Designing a nanobody against a cyclophilin-like protein

The target is a cyclophilin-like domain-containing protein from Intestinibaculum porci: MKAIIAGKEISISLYQTATAENLMRVLPTGLDFHAFAHEYRAMGRHALNVAHVPMTSKLAKNSLYYDDRLEALCLMKDDVDITPEKRTCLARLSAEDVASLDGLEQFYVYLDNDEE

The starting binder is a nanobody, numbered sequentially along its chain: QVQLVESGGGLVQAGGSLRLSCAASGFTNDLRVEHWYRQAPGKEREWVAAILVSNGRTHYADSVKGRFTISRDNAKNTVYLQMNSLKPEDTAVYYCNVAALTVSGKIEQYWGQGTQVTVSA

Predicted complex (target, then binder):
């Protein structure tokens, strides 16, 4: 999967989970992210299936999660423990790519399939 | 100096049309995405449409697909939003937004002051 922000193309290698496969089926799509204290969050566009996928409360910095309670994609700015809530990890992004978003309060991301 | 100046807002009857313009100046390259956002009274600001300056690719929110068209005039550095089949729920302040990639690799955003669109029943 690729993400396009301000003409920058970020390559995202999704894990092979049912939730990641659900996301791939709705591409191409656009998401409106909002900055929160510890994450960037894009809500309410697509409900993804989390049945039988690995879930964790210990969220890693620079990793992309899906939160089924919020119906949101969440890009973590920090390591966070959200016990008792859980999310499923979709991918890990580079620290450089996530740092390029620093200071943004709201931004649009265009998501598309990889070429070919 | 980056400047964004919106124009073209106004009062229109349901089913009518308006064209918004955003004159964008001060950008030195095409590594940017130009957007329209809107904010209705008592609601969060929401994304409406985007155009990639480098290749002209467009994307739309589901609520406006088939009714709104984003385009740009490269010679004038102006982005447009053609709004057709307007509905009362399209009533909002419309904002021009540009997200641009800097030489440092950071993304910077710029917002216009907004233009009011009012759609009467």
């Amino acid at each position: 999967m690729k993400a396009i922000i301000a003409g920058k193309e970020i390559s995202i290698s999704l894990y092979q989970t049912a939730t990641a496969e659900n996301l791939m089926r709705v591409l191409p799509t656009g998401l409106d992210f909002h900055a929160f204290a510890h994450e960037y969050r894009a809500m309410g566009r697509h409900a993804l299936n989390v049945a039988h996928v690995p879930m964790t409360s210990k969220l890693a910095k620079n990793s992309l999660y899906y939160d089924d309670r919020l119906e949101a994609l969440c890009l973590m700015k920090d390591d966070v423990d959200i016990t008792p809530e859980k999310r499923t990890c979709l991918a890990r992004l580079s620290a450089e790519d996530v740092a390029s978003l620093d200071g943004l309060e709201q931004f649009y991301v265009y998501l598309d399939n990889d070429e070919e | 100096q980056v400047q964004l100046v919106e124009s073209g807002g106004g009062l229109v009857q349901a089913g009518g049309s308006l064209r918004l313009s955003c004159a964008a100046s001060g950008f030195t390259n095409d590594l940017r995405v130009e957007h329209w956002y809107r904010q209705a009274p008592g609601k969060e600001r929401e994304w409406v449409a985007a155009i990639l300056v480098s290749n002209g690719r467009t994307h739309y929110a589901d609520s406006v697909k088939g009714r709104f068209t984003i385009s740009r005039d490269n010679a004038k550095n102006t982005v447009y939003l053609q709004m057709n089949s307007l509905k009362p729920e399209d009533t909002a302040v419309y904002y021009c937004n540009v997200a641009a990639l800097t030489v440092s690799g950071k993304i910077e955003q710029y917002w216009g002051q907004g233009t009011q669109v009012t759609v009467s029943a």

All structures and binding outcomes here are predictions from computer models of the complex, not measurements.

The first round tries K106I in the binder's CDR3 loop, where the lysine only grazes target S100 and D102. What is the likely effect? A large predicted loss in binding, with no reliable pose. Such light contact does not explain the drop, though a positive charge near the acidic D102 may help.

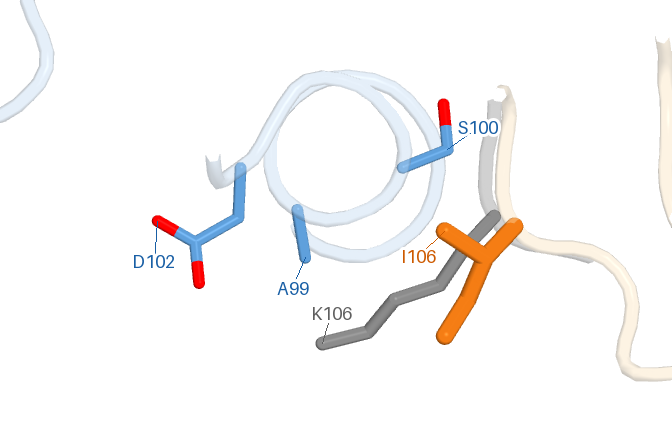
Binder swap K106I near target S100 and D102, with the old side chain gray, the new one orange and target residues blue. Throughout, dashed lines are the polar contacts of just the one model drawn; the text counts only contacts that most of the models share.

G105S and Q109F both alter CDR3. G105 skims target K8 and S100, while Q109 rests on target L104 and hydrogen-bonds to the backbone of target Q106. Does this variant outperform the running best, still the starting design? No, it is predicted to do far worse, and its placement is uncertain. Phenylalanine cannot make the glutamine's hydrogen bond, but either swap could be responsible.

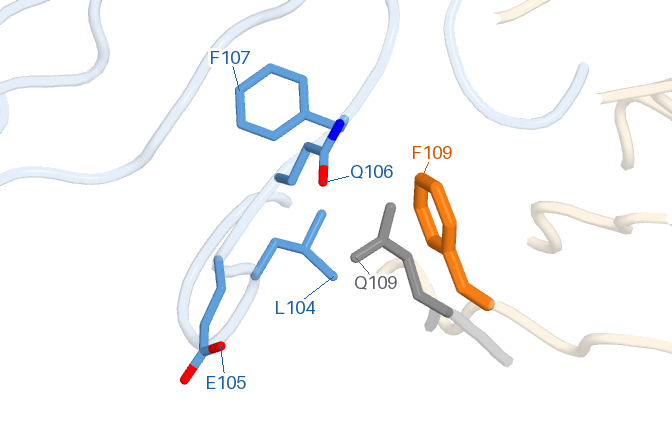
Q109F beside target L104, E105, Q106 and F107.

L31Y changes a CDR1 leucine that brushes target A6 and G7. With it comes R57I in CDR2, where the arginine lies against target Y110 and forms a salt bridge with target D112. Is the pair affinity-enhancing, affinity-reducing or neutral? Strongly affinity-reducing in the model, which finds no dependable pose. Losing the salt bridge is one possible cause, and the bulkier tyrosine is another.

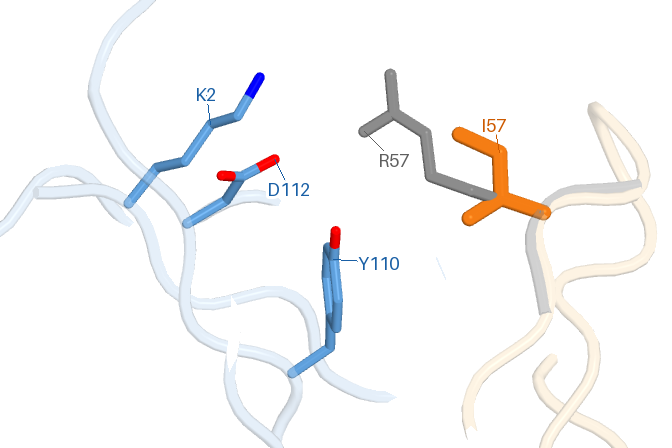
R57I laid onto the earlier design's pose, near target Y110 and D112.

A99W replaces a CDR3 alanine that sits against target A6. Does it favour or disfavour binding? It is predicted to disfavour binding heavily, leaving no convincing complex. The large, rigid tryptophan ring probably cannot fit the space around the alanine.

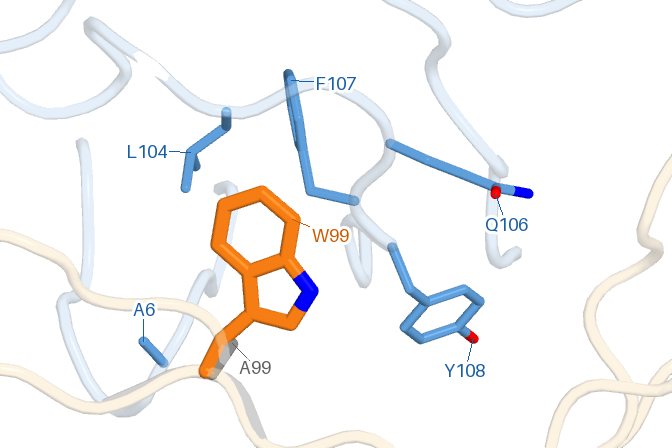
A99W laid onto the earlier design's pose, among target A6, L104, F107 and Y108.

G105Y and K106R change CDR3 neighbours that lightly touch the target, the glycine at K8 and S100 and the lysine at S100 and D102. What is their likely effect? A large predicted loss, with no settled pose. Keeping the positive charge at 106 is not enough in this pair, though the tyrosine may itself disturb the loop.

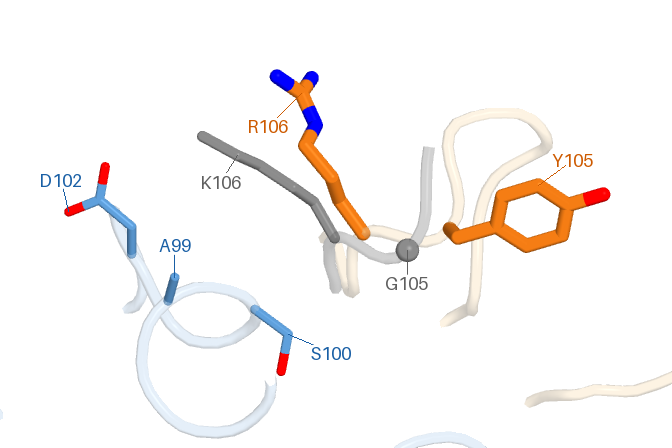
K106R and G105Y laid onto the earlier design's pose, near target S100 and D102.

L31S shrinks the CDR1 residue that brushes target A6 and G7, and A99L enlarges the CDR3 residue resting on A6. Does the pair outperform the running best? Yes, it is predicted to bind better, and both swaps are carried forward. L99 reaches target I5 and F107 as well as A6, while S31 only grazes A6 and binder L52 loosens from target I4. Leucine plausibly fills a hydrophobic hollow that tryptophan overfills, although the two swaps cannot be credited separately.

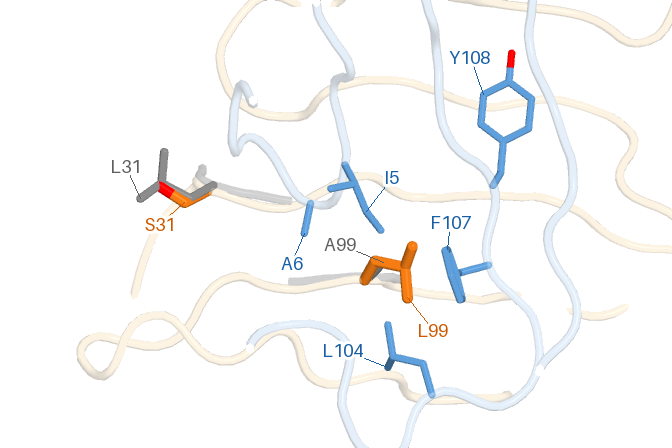
A99L and L31S, with target I5, A6, L104 and F107.

R57S removes the CDR2 arginine, now only in light contact with target Y110 and D112, while L101F changes a CDR3 leucine lying against target K8. Do they raise affinity, lower it or leave it alone? They lower predicted affinity. S57 makes no lasting target contact, and F101 touches A6 as well as K8. The added contact evidently does not compensate for the loss of arginine or for an awkward fit of the ring.

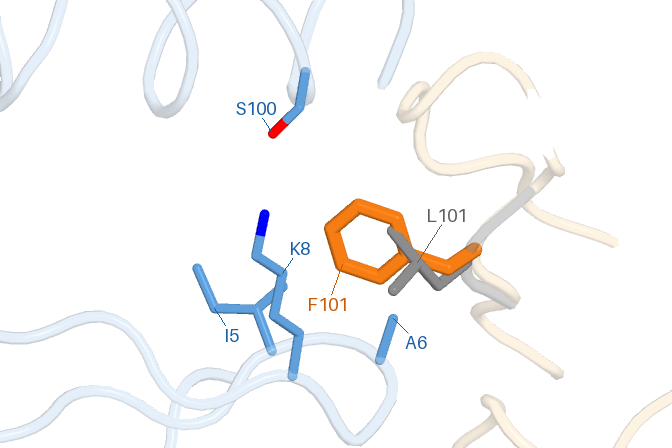
L101F beside target A6 and K8.

H35F alters a CDR1 histidine resting on target Y108. I107H alters a CDR3 isoleucine that nestles against target I5, A6 and L104 and shares a backbone hydrogen bond with target S100. Is binding favoured or disfavoured? It is strongly disfavoured in the prediction, and no trustworthy pose emerges. A polar histidine seems ill suited to that hydrophobic patch, but H35F may contribute too.

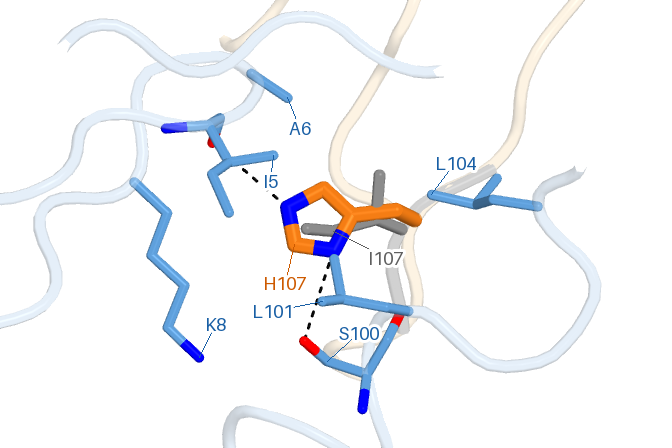
I107H among target I5, A6, S100 and L104.

R32M changes a CDR1 arginine that skims target A6 and G7, and L99N changes the leucine set against target I5, A6 and F107. What is the likely result? A predicted loss in binding. M32 touches as lightly as the arginine did, whereas N99 keeps A6 but loses I5 and F107. That points to the polar asparagine, without proving it.

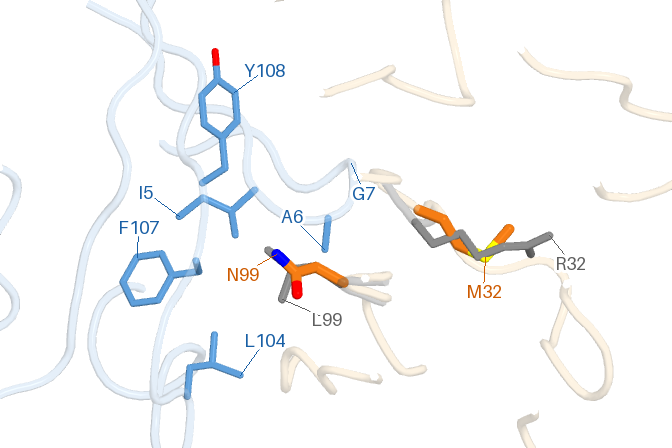
L99N and R32M, with target I5, A6, G7 and F107.

I107L moves the branch point of the CDR3 side chain that contacts target I5, A6 and L104. Does it beat the running best? No, it is predicted to underperform. L107 keeps I5, L104 and the backbone bond to S100 but loses A6, and binder L99 trades target F107 for L104. Binder R45 gains a salt bridge to target E105, and binder W47 a backbone hydrogen bond to target D32. Even so, the hydrophobic patch appears to prefer isoleucine's shape.

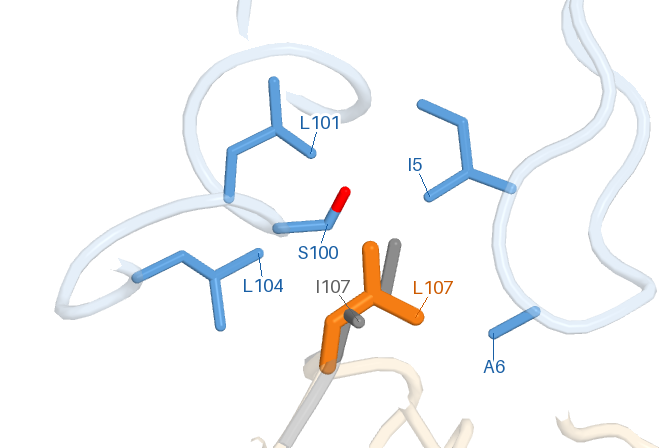
I107L among target I5, A6, S100 and L104.

R32L and K106S remove positive charges from CDR1 and CDR3, where the old residues just reach target A6 and G7, and target S100 and D102, respectively. Is this affinity-enhancing, affinity-reducing or neutral? Sharply affinity-reducing, the model predicts, with no stable placement. Every variant lacking K106 has fared badly, suggesting a role that its contacts do not reveal.

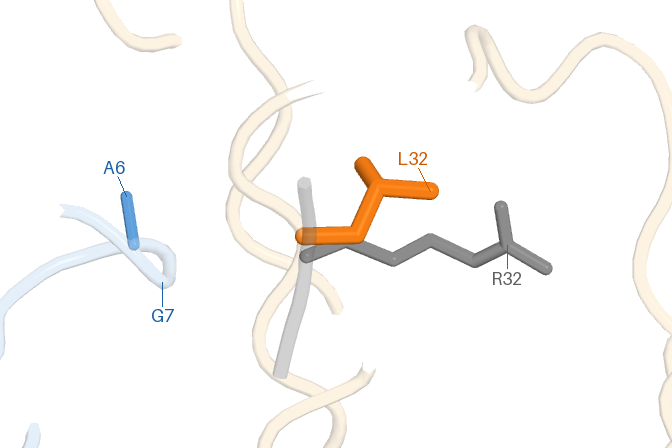
R32L near target A6 and G7.

L99E puts an acid in place of the CDR3 leucine touching target I5, A6 and F107. Does that favour binding or disfavour it? It greatly disfavours predicted binding, and the pose becomes unreliable. Burying a charge among hydrophobic groups is costly, which fits the milder setback with neutral asparagine here.

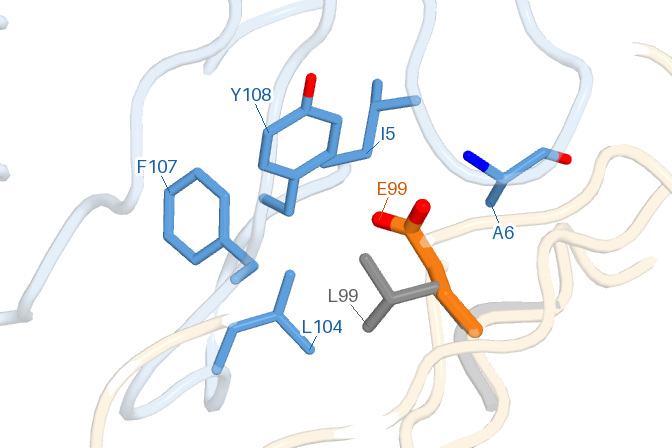
L99E laid onto the earlier design's pose, near target I5, A6 and F107.

S31M lengthens the CDR1 serine that grazes target A6. What is the likely effect? No real change in predicted binding, so serine stays. M31 settles against target G7, but this contact at the rim seems to add little.

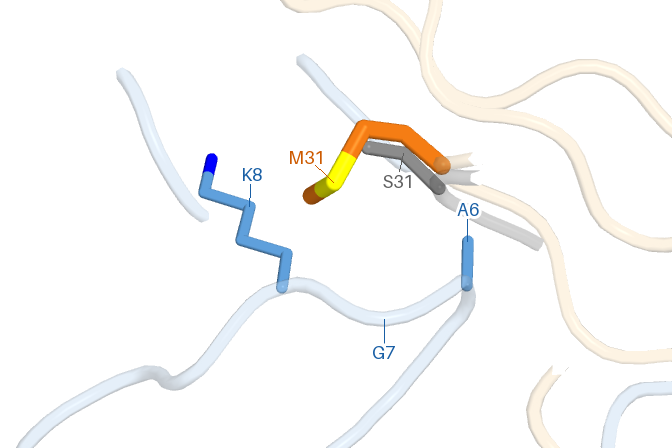
S31M beside target A6, G7 and K8.

G105N gives a side chain to the CDR3 glycine that skims target K8 and S100. Does it outperform the running best? No, predicted performance is on par, and glycine is kept. N105 hydrogen-bonds to target E96, perhaps gaining little over bonding with water. Glycine is therefore not essential, which casts more suspicion on Q109F in the earlier pairing.

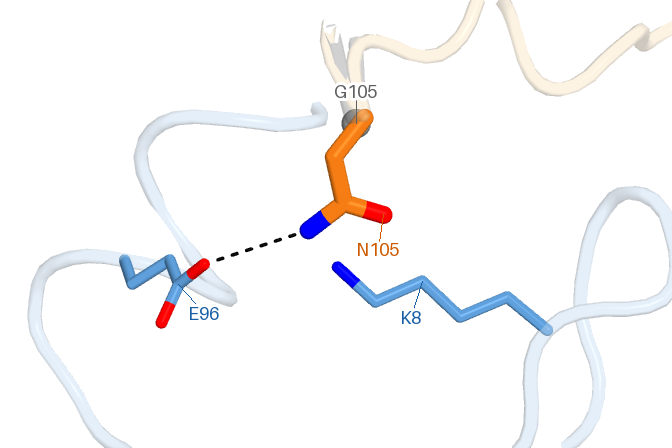
G105N near target K8 and E96.

L52F puts a ring in CDR2, where the leucine now scarcely reaches target I4. Is it affinity-enhancing, affinity-reducing or neutral? Affinity-enhancing by prediction, and it joins the running best. F52 lies firmly against I4, and binder Q109 gains a hydrogen bond to the backbone of target E105. The larger hydrophobic side chain probably closes a gap over the target's strand.

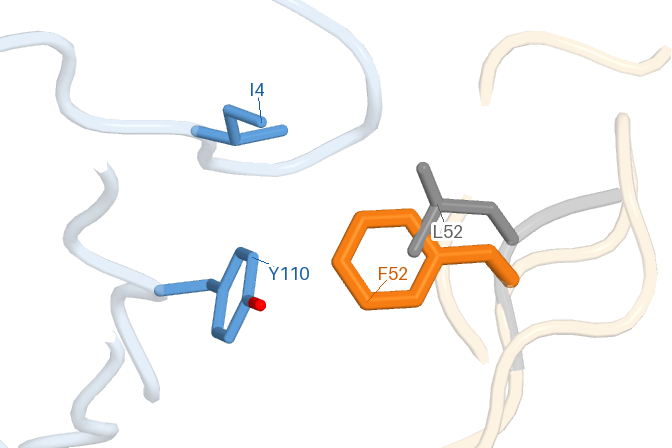
L52F beside target I4 and Y110.

R57Y replaces the CDR2 arginine, which now leans on target Y110. Does the swap favour or disfavour binding? It strongly disfavours binding in the model, with no credible pose. As with isoleucine and serine here, the variant may miss a long, flexible, positive side chain near target D112.

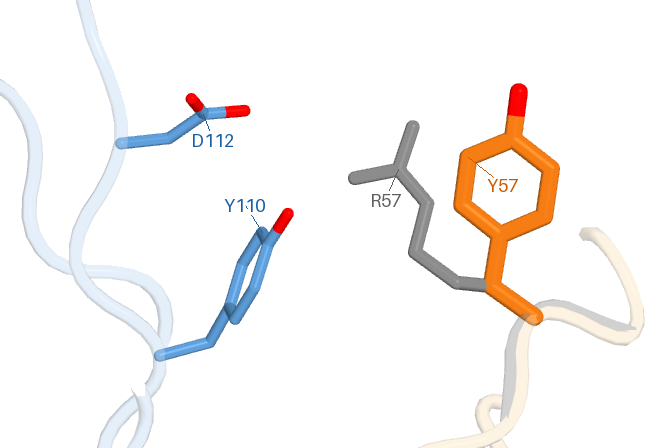
R57Y laid onto the earlier design's pose, near target Y110 and D112.

H35Y enlarges the CDR1 ring resting on target Y108. What is the likely effect? A predicted loss in binding. Y35 still touches Y108 and even adds a hydrogen bond to its backbone, so the contacts do not explain the result. A larger ring may be cramped here, which would also fit the H35F variant.

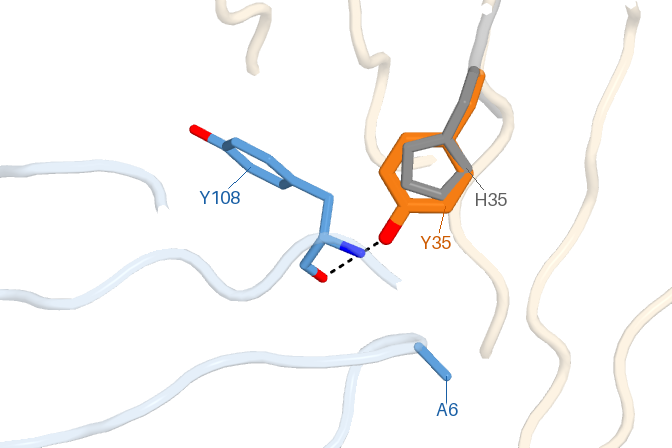
H35Y beside target A6 and Y108.

V33S makes the CDR1 valine against target A6 smaller and polar. Does it outperform the running best? Yes, it is predicted to bind better, and it is kept. S33 only brushes A6, but binder Y37 now presses on target D32, and binder I107 shifts from target A6 to K8. Trimming the side chain may let the surfaces settle together, so the value of I107 cannot rest on its A6 contact alone.

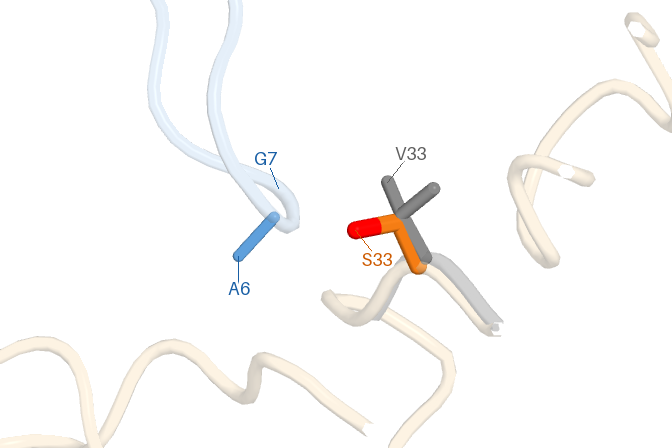
V33S near target A6 and G7.

A50Y and H59Q both alter CDR2, where the alanine touches target Y108 and the histidine touches Y108 and Y110. Do they enhance affinity, reduce it or do neither? They greatly reduce predicted affinity. Y50 still meets Y108, but Q59 keeps only Y110, and binder F52 comes away from target I4. The tyrosine may crowd its neighbours, though the loss of histidine could matter as well.

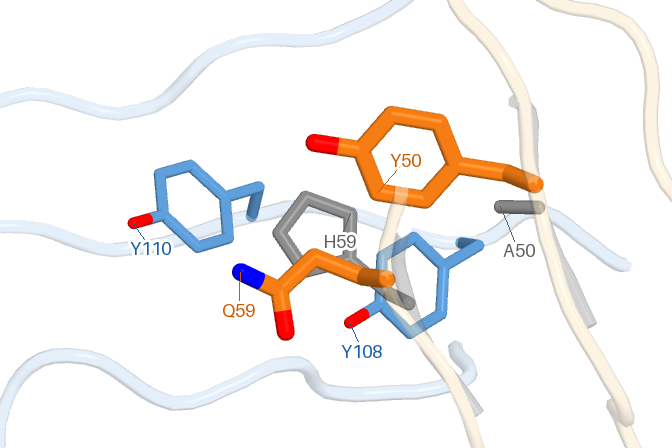
H59Q and A50Y beside target Y108 and Y110.

The best design overall carries L31S, V33S, L52F and A99L, and is predicted to bind far better than the start, with a confidently modelled interface: QVQLVESGGGLVQAGGSLRLSCAASGFTNDSRSEHWYRQAPGKEREWVAAIFVSNGRTHYADSVKGRFTISRDNAKNTVYLQMNSLKPEDTAVYYCNVLALTVSGKIEQYWGQGTQVTVSA

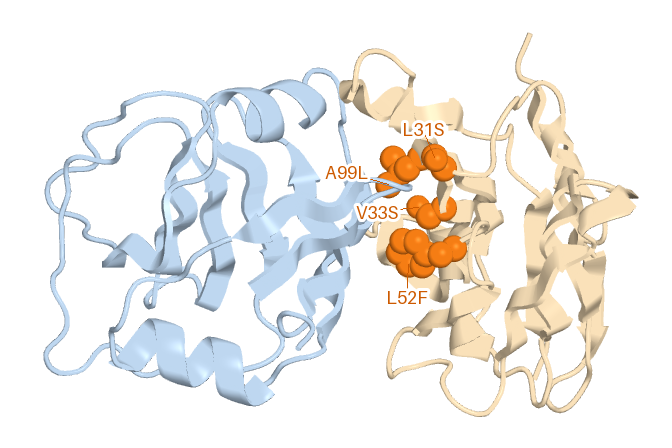
The whole final complex, with the target pale blue, the binder pale orange and the side chains that differ from the start as orange spheres.

For this target, the predictions favour well-fitted hydrophobic side chains along its strands: binder L99 against target I5, A6 and F107, binder I107 against target I5, K8 and L104, and binder F52 against target I4, A6 and Y108. Binder H35, W47, A50 and H59 surround target Y108, while a small serine suits binder position 33.

Polar contacts complete the modelled interface. Binder Y37 bonds to target D32, binder R45 and Q109 to target E105 and Q106, binder W111 to target E105, and binder D62 to target R45. The backbone of binder I107 pairs with target S100.

The predictions also favour keeping binder K106 and R57 despite their modest contacts, while positions 31 and 105 allow some variation. They argue against charged, polar or oversized residues at binder 99, reshaping I107, and larger rings at 35 or, less certainly, 50.